# A minibinder for an SMI1/KNR4 family protein from Flavobacteriaceae

Target sequence: MRKSLENLLAQQGIALLNTLSKEERRARTETIKAHYREAGYDNLPHELVTFLTIFDDKDIKRRDGYMVFIYSQNLPTRQEMLYYESDAGITELIPFGAINADEILLCIDSVGSVWGVLDLTSWIPRKTYYHLYGGDLYTAIENMIKGKVEETITRP

Starting binder sequence: SMVEEVEKLLKEVEELIKKNPNVSEEIKKQYKQAEEEFNELKERIKKSGIDASDNHYFVSVLDHIIDGLRFLLAQLKALAAQ

In silico complex, binder last:
Amino acid sequence: MRKSLENLLAQQGIALLNTLSKEERRARTETIKAHYREAGYDNLPHELVTFLTIFDDKDIKRRDGYMVFIYSQNLPTRQEMLYYESDAGITELIPFGAINADEILLCIDSVGSVWGVLDLTSWIPRKTYYHLYGGDLYTAIENMIKGKVEETITRP
Amino acid sequence: SMVEEVEKLLKEVEELIKKNPNVSEEIKKQYKQAEEEFNELKERIKKSGIDASDNHYFVSVLDHIIDGLRFLLAQLKALAAQ
């Protein structure tokens, strides 16, 4: 865990270390896996499960005043995510949260990179923006707090 | 800036609509929706207290509005050439 991220989260009153017993962590892991299984996700990355045991149901404030919501319930189904994988050319997108309610969907890919999916539809043709926040979950959270995006893929 | 580009495109689209009596109600409605979406976004940018270029959500939504206004503008220019 980066010291800089610890400091940013502490400024918001979020403690990264949890006093949960080993058994409580195990139970929380099984609950998380059950939620994902209901939505069609099996074989979750270890780093995602570990991250969620700390951050599930936490809200993180960004410097711009928007909120990062991290959750394991009410996820888009695996089937629904296949569209975005094909559209962006990104392998195995697994959702784990959102920014500012449901405006940006947060996902991790098969190599551990973290993306924000902004899927705009309105009076004009659909356009989808895939924002790369970082190559791992903790880097990505720090970048989200700071408002930093490493790359954006736009479709069409 | 992207905000200035949207303002410029809205003005151009509005002027072409006013000059051409054959513009469809659908194009007029789309123009009004673009203006409303932009005004709402401007309020969110103002409330945020940061430059729009420093927020990837604002940049993306502005990009989408610009794309839509350029689409409308192209349609209006084609009508005017007839």
């Amino acid at each position: 865990m980066r010291k800089s991220l610890e400091n940013l989260l502490a400024q918001q009153g979020i403690a990264l270390l949890n006093t949960l017993s080993k058994e409580e962590r195990r139970a929380r892991t099984e609950t998380i896996k059950a939620h994902y299984r209901e939505a069609g996700y099996d074989n979750l990355p270890h780093e995602l499960v570990t991250f969620l045991t700390i951050f599930d149901d936490k809200d993180i404030k960004r410097r711009d005043g928007y909120m990062v919501f991290i959750y394991s319930q009410n996820l888009p189904t695996r089937q629904e995510m296949l569209y975005y994988e094909s559209d962006a050319g990104i392998t195995e997108l697994i959702p784990f949260g959102a920014i500012n309610a449901d405006e940006i969907l947060l996902c991790i890919d098969s190599v551990g990179s973290v993306w924000g999916v902004l899927d705009l539809t309105s009076w004009i043709p659909r356009k989808t923006y895939y924002h790369l926040y970082g190559g791992d979950l903790y880097t990505a959270i720090e970048n989200m707090i700071k408002g930093k995006v490493e790359e954006t893929i736009t479709r069409p | 800036s992207m905000v200035e580009e949207v303002e410029k495109l809205l003005k151009e689209v509005e002027e072409l609509i006013k000059k051409n009596p054959n513009v469809s109600e659908e194009i007029k409605k789309q123009y009004k929706q673009a203006e409303e979406e932009f005004n709402e976004l401007k309020e969110r940018i103002k409330k945020s207290g940061i430059d729009a270029s420093d927020n990837h959500y604002f940049v993306s939504v502005l990009d989408h509005i610009i794309d839509g206004l350029r689409f409308l503008l192209a349609q209006l220019k084609a009508l005017a050439a007839q």

Every structure and binding effect described here is predicted by computation rather than measured.

## Trial 1: p.Gly68Val

Binder Gly68, in helix 3, grazes target Trp123 and Ile124. When p.Gly68Val is introduced, the predicted complex is far weaker than with the starting design, which remains the current lead. No reliable pose emerges. Glycine has no side chain, and a branched valine may crowd this target loop.

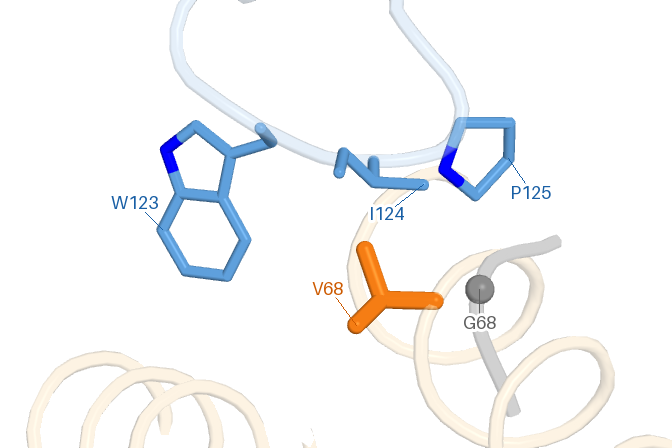
The p.Gly68Val substitution beside target Trp123, Ile124 and Pro125, with the old residue gray, the new orange and the target blue. Here and below, any dashes link polar atoms that lie close in one sampled model; the text counts only contacts that most of the models share.

## Trial 2: p.Ala34Phe, p.Glu37Leu and p.Ile50Val

In binder helix 2, Ala34 rests against target Trp123 and Glu37 hydrogen-bonds to it, while binder loop residue Ile50 touches target Asp64. Together the substitutions mark a large predicted regression from the current lead. The binder cannot be placed confidently. Added bulk or lost hydrogen bonding near Trp123 could be responsible.

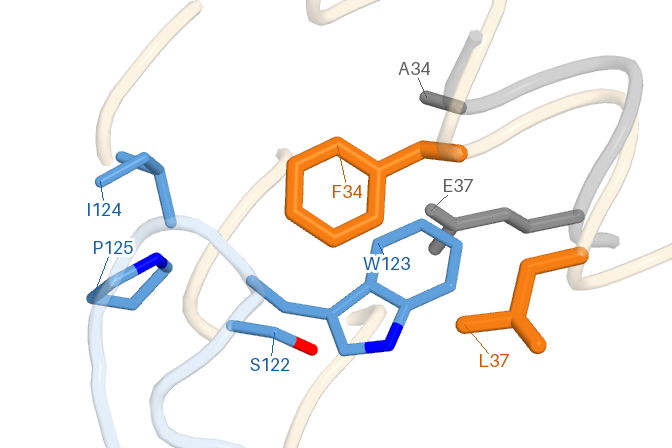
Substitutions p.Ala34Phe and p.Glu37Leu with target Ser122 to Pro125.

## Trial 3: p.Asn55Tyr and p.His56Phe

Binder loop residue Asn55 hydrogen-bonds to target Asp64. Binder His56, in helix 3, contacts target His131, Tyr133 and Val149, hydrogen-bonding to the tyrosine. The binder carrying both substitutions is predicted to fall far short of the current lead. Its pose is unresolved, perhaps because the larger rings fit poorly where polar groups sat.

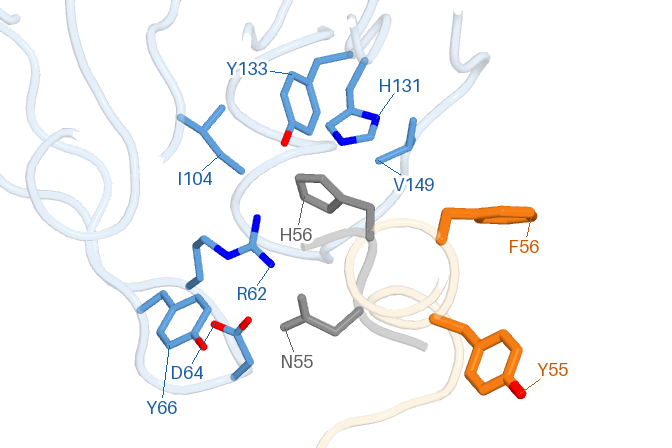
Substitutions p.Asn55Tyr and p.His56Phe near target Asp64, His131, Tyr133 and Val149.

## Trial 4: p.Arg44Lys, p.Tyr57Phe and p.Ser60Ala

Binder Arg44, in helix 2, forms a salt bridge with target Glu103 and a hydrogen bond with Tyr66. In helix 3, Tyr57 lies against target Tyr66, Glu103, Ile104 and Leu118, and Ser60 hydrogen-bonds to target His131 and, through backbone, Tyr129. These substitutions greatly weaken the modelled interaction. No dependable pose remains. Each looks conservative, but all reduce hydrogen-bonding capacity, and their costs may accumulate.

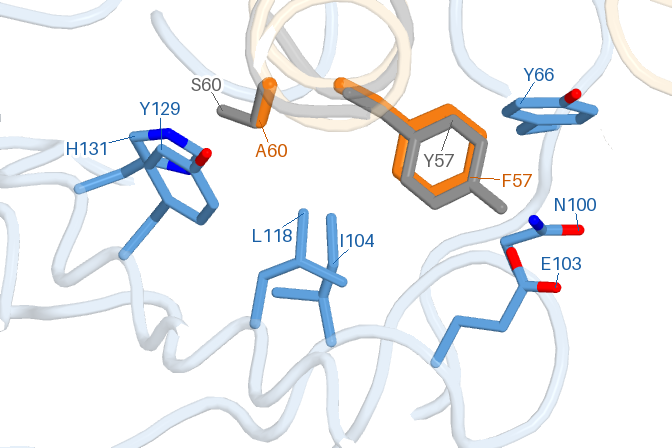
Substitutions p.Tyr57Phe and p.Ser60Ala among target Tyr66, Glu103, Ile104, Leu118, Tyr129 and His131.

## Trial 5: p.Ser48Thr, p.His56Pro and p.His64Trp

Binder Ser48, in helix 2, brushes target Asp64, and His56 sits by target His131, Tyr133 and Val149. Binder His64, in helix 3, contacts target Leu120, Ile124 and Lys127, with backbone-mediated hydrogen bonds to Pro125 and Tyr129. With all three altered, the predicted grip tightens, and the variant becomes the current lead.

Trp64 keeps these contacts and adds packing against target Thr121, Ser122 and Tyr129. Thr48 also brushes target Tyr66, which binder Phe58 releases, and Pro56 retains only target Val149. The broader indole ring plausibly fills its site better, although the three effects cannot be separated.

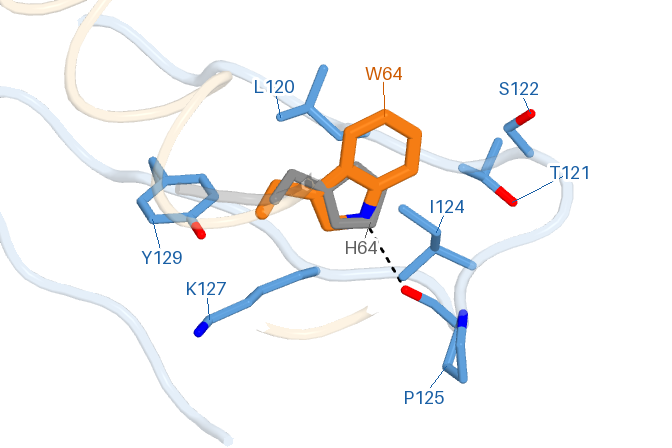
The p.His64Trp substitution with target Leu120, Ile124, Pro125, Lys127 and Tyr129.

## Trial 6: p.Gln30Asn

Binder Gln30, in helix 2, leans on target Trp123. Between the current lead and the p.Gln30Asn variant, neither is clearly the better predicted binder, so the lead stands. The shorter amide still reaches Trp123, suggesting some latitude in length.

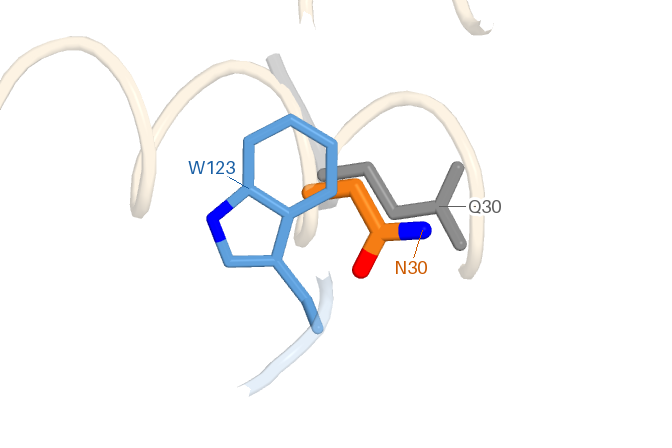
The p.Gln30Asn substitution beside target Trp123.

## Trial 7: p.Gly68Val

Binder Gly68 again lightly touches target Trp123 and Ile124. When valine is introduced in this background, the predicted complex is weaker, and glycine stays. Binder Val68 and Trp64 now meet target Trp123, but Gln30 loses it, and Glu37 loses hydrogen bonds to it and target Ser122. Valine probably nudges the loop away from helix 2, consistent with crowding in trial 1.

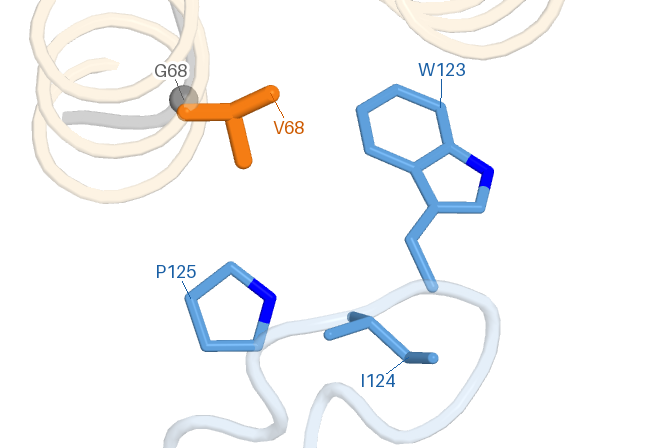
The p.Gly68Val substitution with target Trp123, Ile124 and Pro125.

## Trial 8: p.Thr48Ile

Binder Thr48 skims target Asp64 and Tyr66. For p.Thr48Ile, the prediction is essentially no change from the current lead, which is retained. Isoleucine packs more fully against both residues, but binder Glu37 loses its hydrogen bond to target Trp123, possibly offsetting the gain.

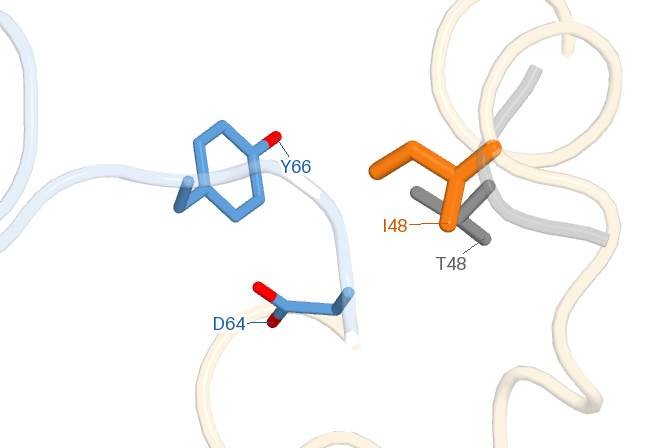
The p.Thr48Ile substitution beside target Asp64 and Tyr66.

## Trial 9: p.Pro56Asn, p.Trp64Met and p.Ile65Thr

Along binder helix 3, Pro56 touches target Val149, Trp64 spans Leu120 to Tyr129, and Ile65 grazes Ile124. The variant underperforms the current lead in predicted binding. Asn56 keeps its neighbour and Thr65 brushes target Trp123, but Met64 loses target Thr121, Ser122, Lys127 and the Pro125 hydrogen bond. Methionine lacks a ring and an NH donor, making it the likeliest cause.

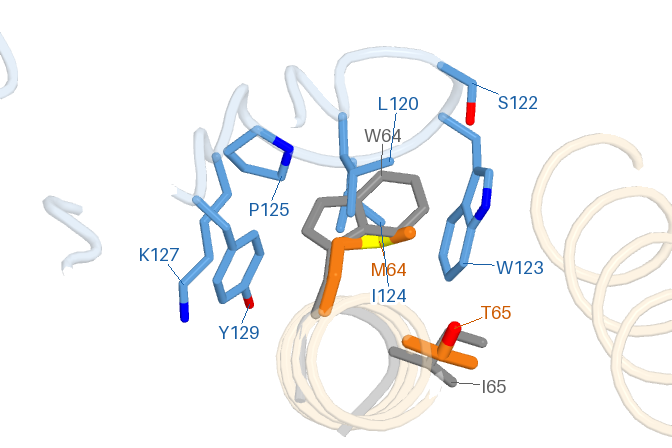
Substitutions p.Trp64Met and p.Ile65Thr with target Leu120, Trp123, Pro125, Lys127 and Tyr129.

## Trial 10: p.Gln33Met and p.Glu40Ala

In binder helix 2, Gln33 contacts target Trp123, while Glu40 has no persistent partner. The pair leaves the modelled interaction about as it was and is not kept. Met33 still meets Trp123 and Ala40 makes no lasting contact, so neither original polar group appears essential.

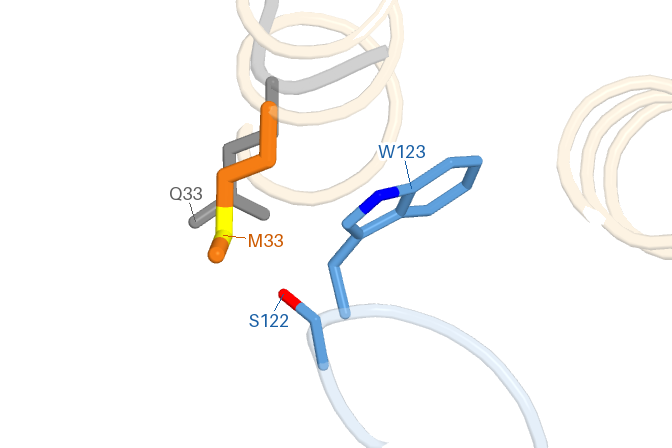
The p.Gln33Met substitution beside target Ser122 and Trp123.

## Trial 11: p.Ser53Lys and p.Tyr57Leu

Binder loop residue Ser53 has no stable target contact, while Tyr57 lies against target Glu103, Ile104 and Leu118. Altering both tightens the predicted grip, giving a new current lead. Lys53 stays unengaged. Leu57 keeps all three neighbours and adds target Tyr66, which binder Phe58 also regains, although binder Ser60 loses its backbone hydrogen bond to target Tyr129. Compact leucine may settle better into this largely nonpolar patch.

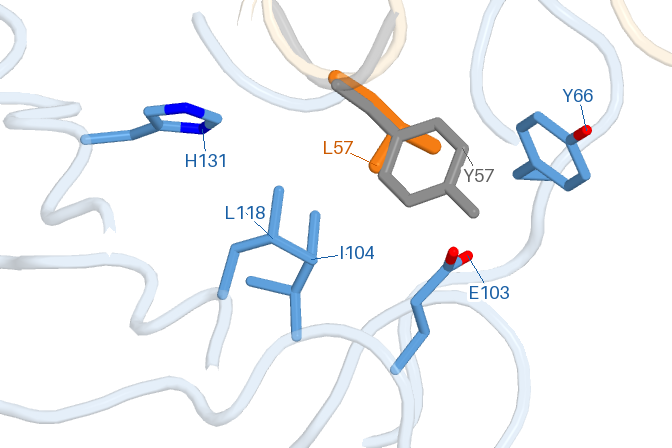
The p.Tyr57Leu substitution among target Tyr66, Glu103, Ile104 and Leu118.

## Trial 12: p.Gln33Met

Binder Gln33 still adjoins target Trp123. Of the current lead and this variant, neither has a clear predicted advantage, and glutamine stays. Methionine preserves the contact, while binder Thr48 slips off target Tyr66. As in trial 10, packing here seems indifferent to the amide.

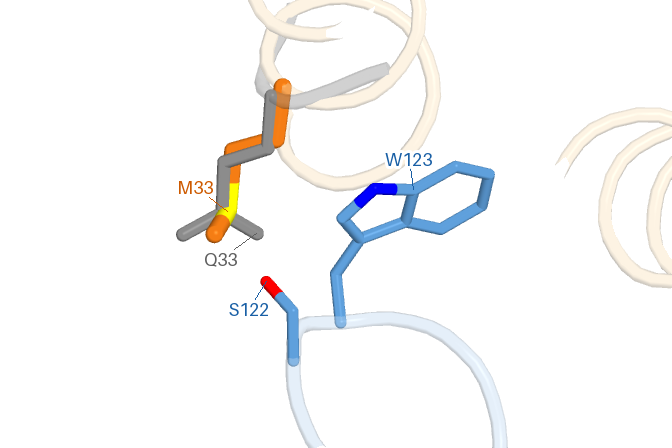
The p.Gln33Met substitution with target Ser122 and Trp123.

## Trial 13: p.Leu69Ala

Binder Leu69, in helix 3, presses against target Trp123. With p.Leu69Ala, the predicted complex is much the same, so leucine remains. Alanine scarcely reaches the ring, but binder Leu72 takes up contact and may compensate.

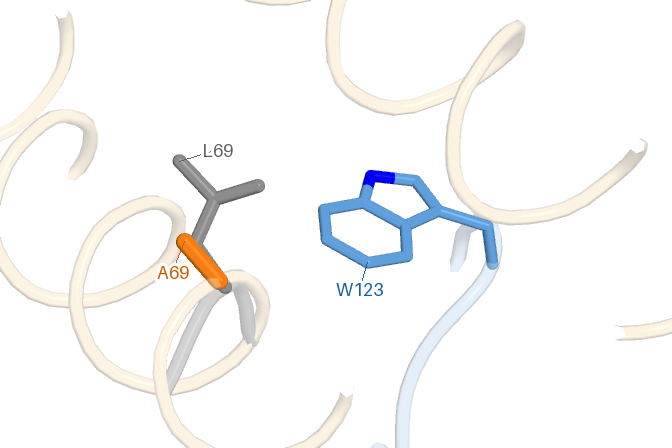
The p.Leu69Ala substitution beside target Trp123.

## Trial 14: p.Ala34Gly

Binder Ala34 points its methyl group at target Trp123. The substitution is a predicted improvement and joins the current lead. Gly34 only grazes the ring. Binder Gln30 gains a backbone hydrogen bond to target Trp123 and contact with Ile124, and Ser60 recovers its bond to target Tyr129. Meanwhile binder Glu37 loses its bond to Trp123, and Trp64 leaves Ile124. Removing the methyl apparently lets the target loop reseat, outweighing glycine's usual cost in a helix.

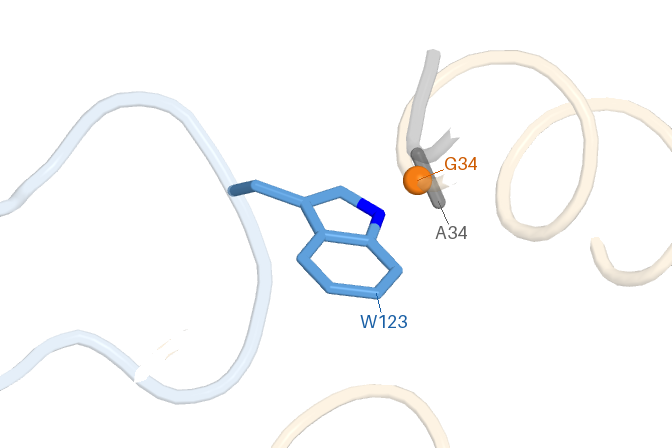
The p.Ala34Gly substitution beside target Trp123.

## Trial 15: p.Leu57Tyr

Binder Leu57 contacts target Tyr66, Glu103, Ile104 and Leu118. The binder carrying tyrosine is predicted to bind less well than the current lead. Tyr57 keeps only Leu118, and binder Arg44 loses its hydrogen bond to target Tyr66. This isolated reversal supports crediting leucine in trial 11 and suggests that the larger ring fits awkwardly.

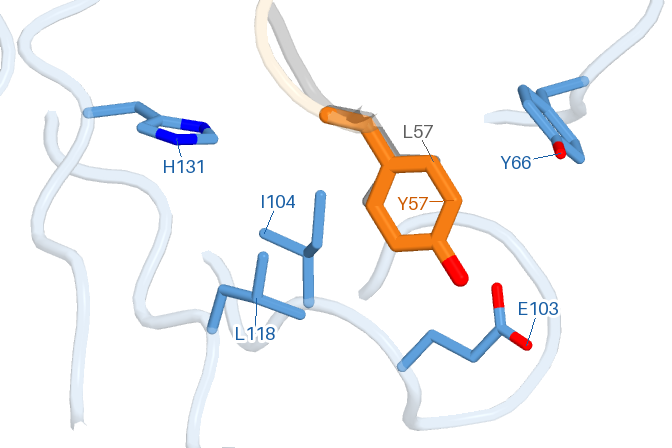
The p.Leu57Tyr substitution among target Tyr66, Glu103, Ile104 and Leu118.

## Trial 16: p.Arg44Trp, p.Pro56Val and p.Phe58Trp

Binder Arg44 bonds to target Tyr66 and Glu103, Pro56 touches target Gly147 and Val149, and Phe58 rests on Tyr66. The substitutions sharply weaken the predicted interaction. The binder adopts a different pose, with Trp44 on target Ile124, Val56 on target Glu103 and Trp58 unengaged. Losing the salt bridge while adding two bulky rings probably undermines the original orientation.

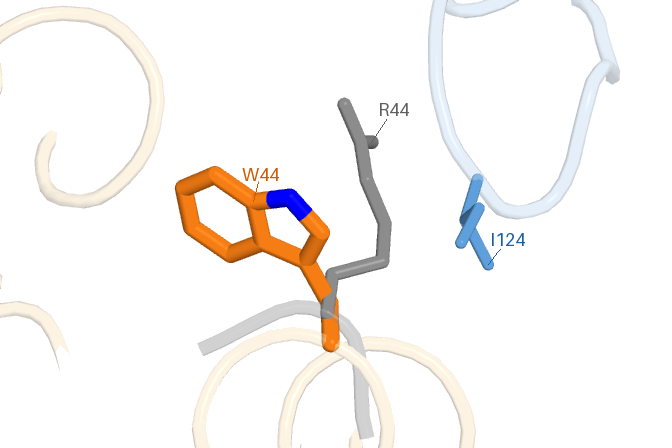
The p.Arg44Trp substitution by target Ile124, with the old binder superimposed on the new pose.

## Trial 17: p.Glu37Lys, p.Leu57Gln and p.Phe58Met

Binder Glu37 hydrogen-bonds to target Ser122, Leu57 occupies its four-residue patch, and Phe58 contacts target Tyr66. Altering all three loosens the predicted grip, and the current lead holds. Lys37 keeps the bond and adds target Trp123. Gln57 hydrogen-bonds to target Arg62 and Tyr133 but retains only Ile104 of the patch, and Met58 scarcely reaches Tyr66. The new polar bonds seem not to repay the lost packing.

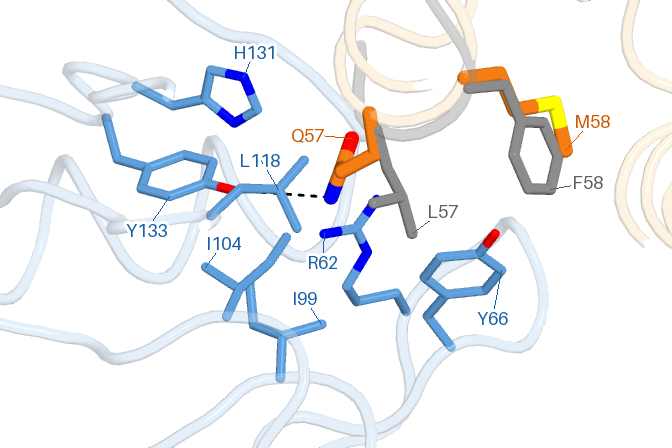
Substitutions p.Leu57Gln and p.Phe58Met with target Arg62, Tyr66, Ile104 and Tyr133.

## Trial 18: p.Gly34Ala and p.Trp64His

Binder Gly34 skims target Trp123, while Trp64 contacts target Leu120, Trp123, Lys127 and Tyr129. Of the two designs, the better predicted binder is the current lead. His64 keeps the Pro125 and Tyr129 hydrogen bonds but trades target Trp123 for Ile124. Ala34 meets Trp123 again, binder Gln30 loses its backbone bond there, and binder Gln30 and Phe71 both leave Ile124. This fits the result of trial 14, leaving histidine's share uncertain.

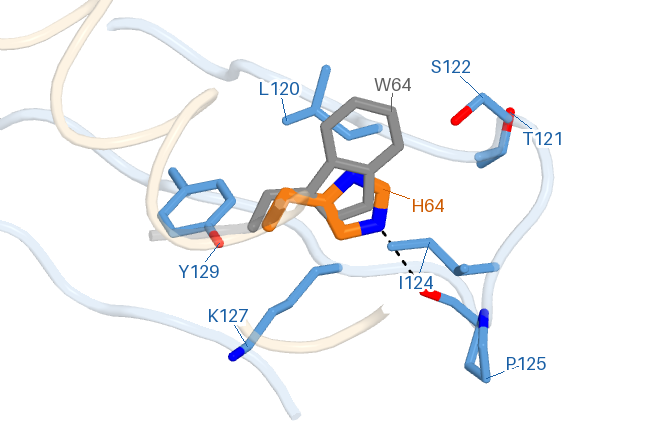
The p.Trp64His substitution with target Leu120, Ile124, Pro125, Lys127 and Tyr129.

## The final design

The best design is that of trial 14, carrying p.Ala34Gly, p.Ser48Thr, p.Ser53Lys, p.His56Pro, p.Tyr57Leu and p.His64Trp. It is predicted to bind far better than the starting design, with a confidently modelled interface.

Final binder sequence: SMVEEVEKLLKEVEELIKKNPNVSEEIKKQYKQGEEEFNELKERIKKTGIDAKDNPLFVSVLDWIIDGLRFLLAQLKALAAQ

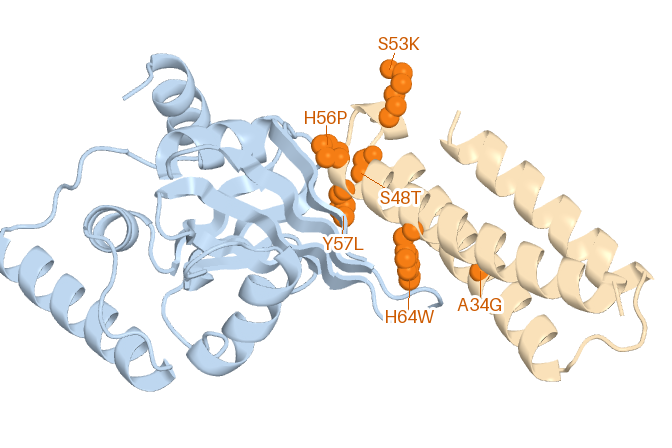
The final complex, with the target pale blue, the binder pale orange and side chains differing from the start as orange spheres.

## What the target asks of a binder

The predictions favor leucine at binder position 57, against target Tyr66, Glu103, Ile104 and Leu118, with Phe58 alongside. At position 64 they favor a large aromatic hydrogen-bond donor, covering target Leu120, Lys127 and Tyr129 and bonding to the Pro125 backbone, although tryptophan was never tested alone. Around target Trp123 they favor room, supplied by glycine at binder positions 34 and 68.

Polar contacts complete the modelled interface. Binder Arg44 pairs with target Glu103 and Tyr66, Asn55 with target Asp64, Ser60 with target His131 and Tyr129, and Asp63 and Asp67 with target Lys127. Their individual worth is untested, but every combination replacing Arg44, Asn55 or Ser60 fared far worse. Binder positions 30, 33, 48 and 69 tolerate the substitutions tried.

The predictions argue against added bulk at binder positions 34 and 68, tyrosine at 57, and exchanging the nonpolar packing of 57 and 58 for new hydrogen bonds.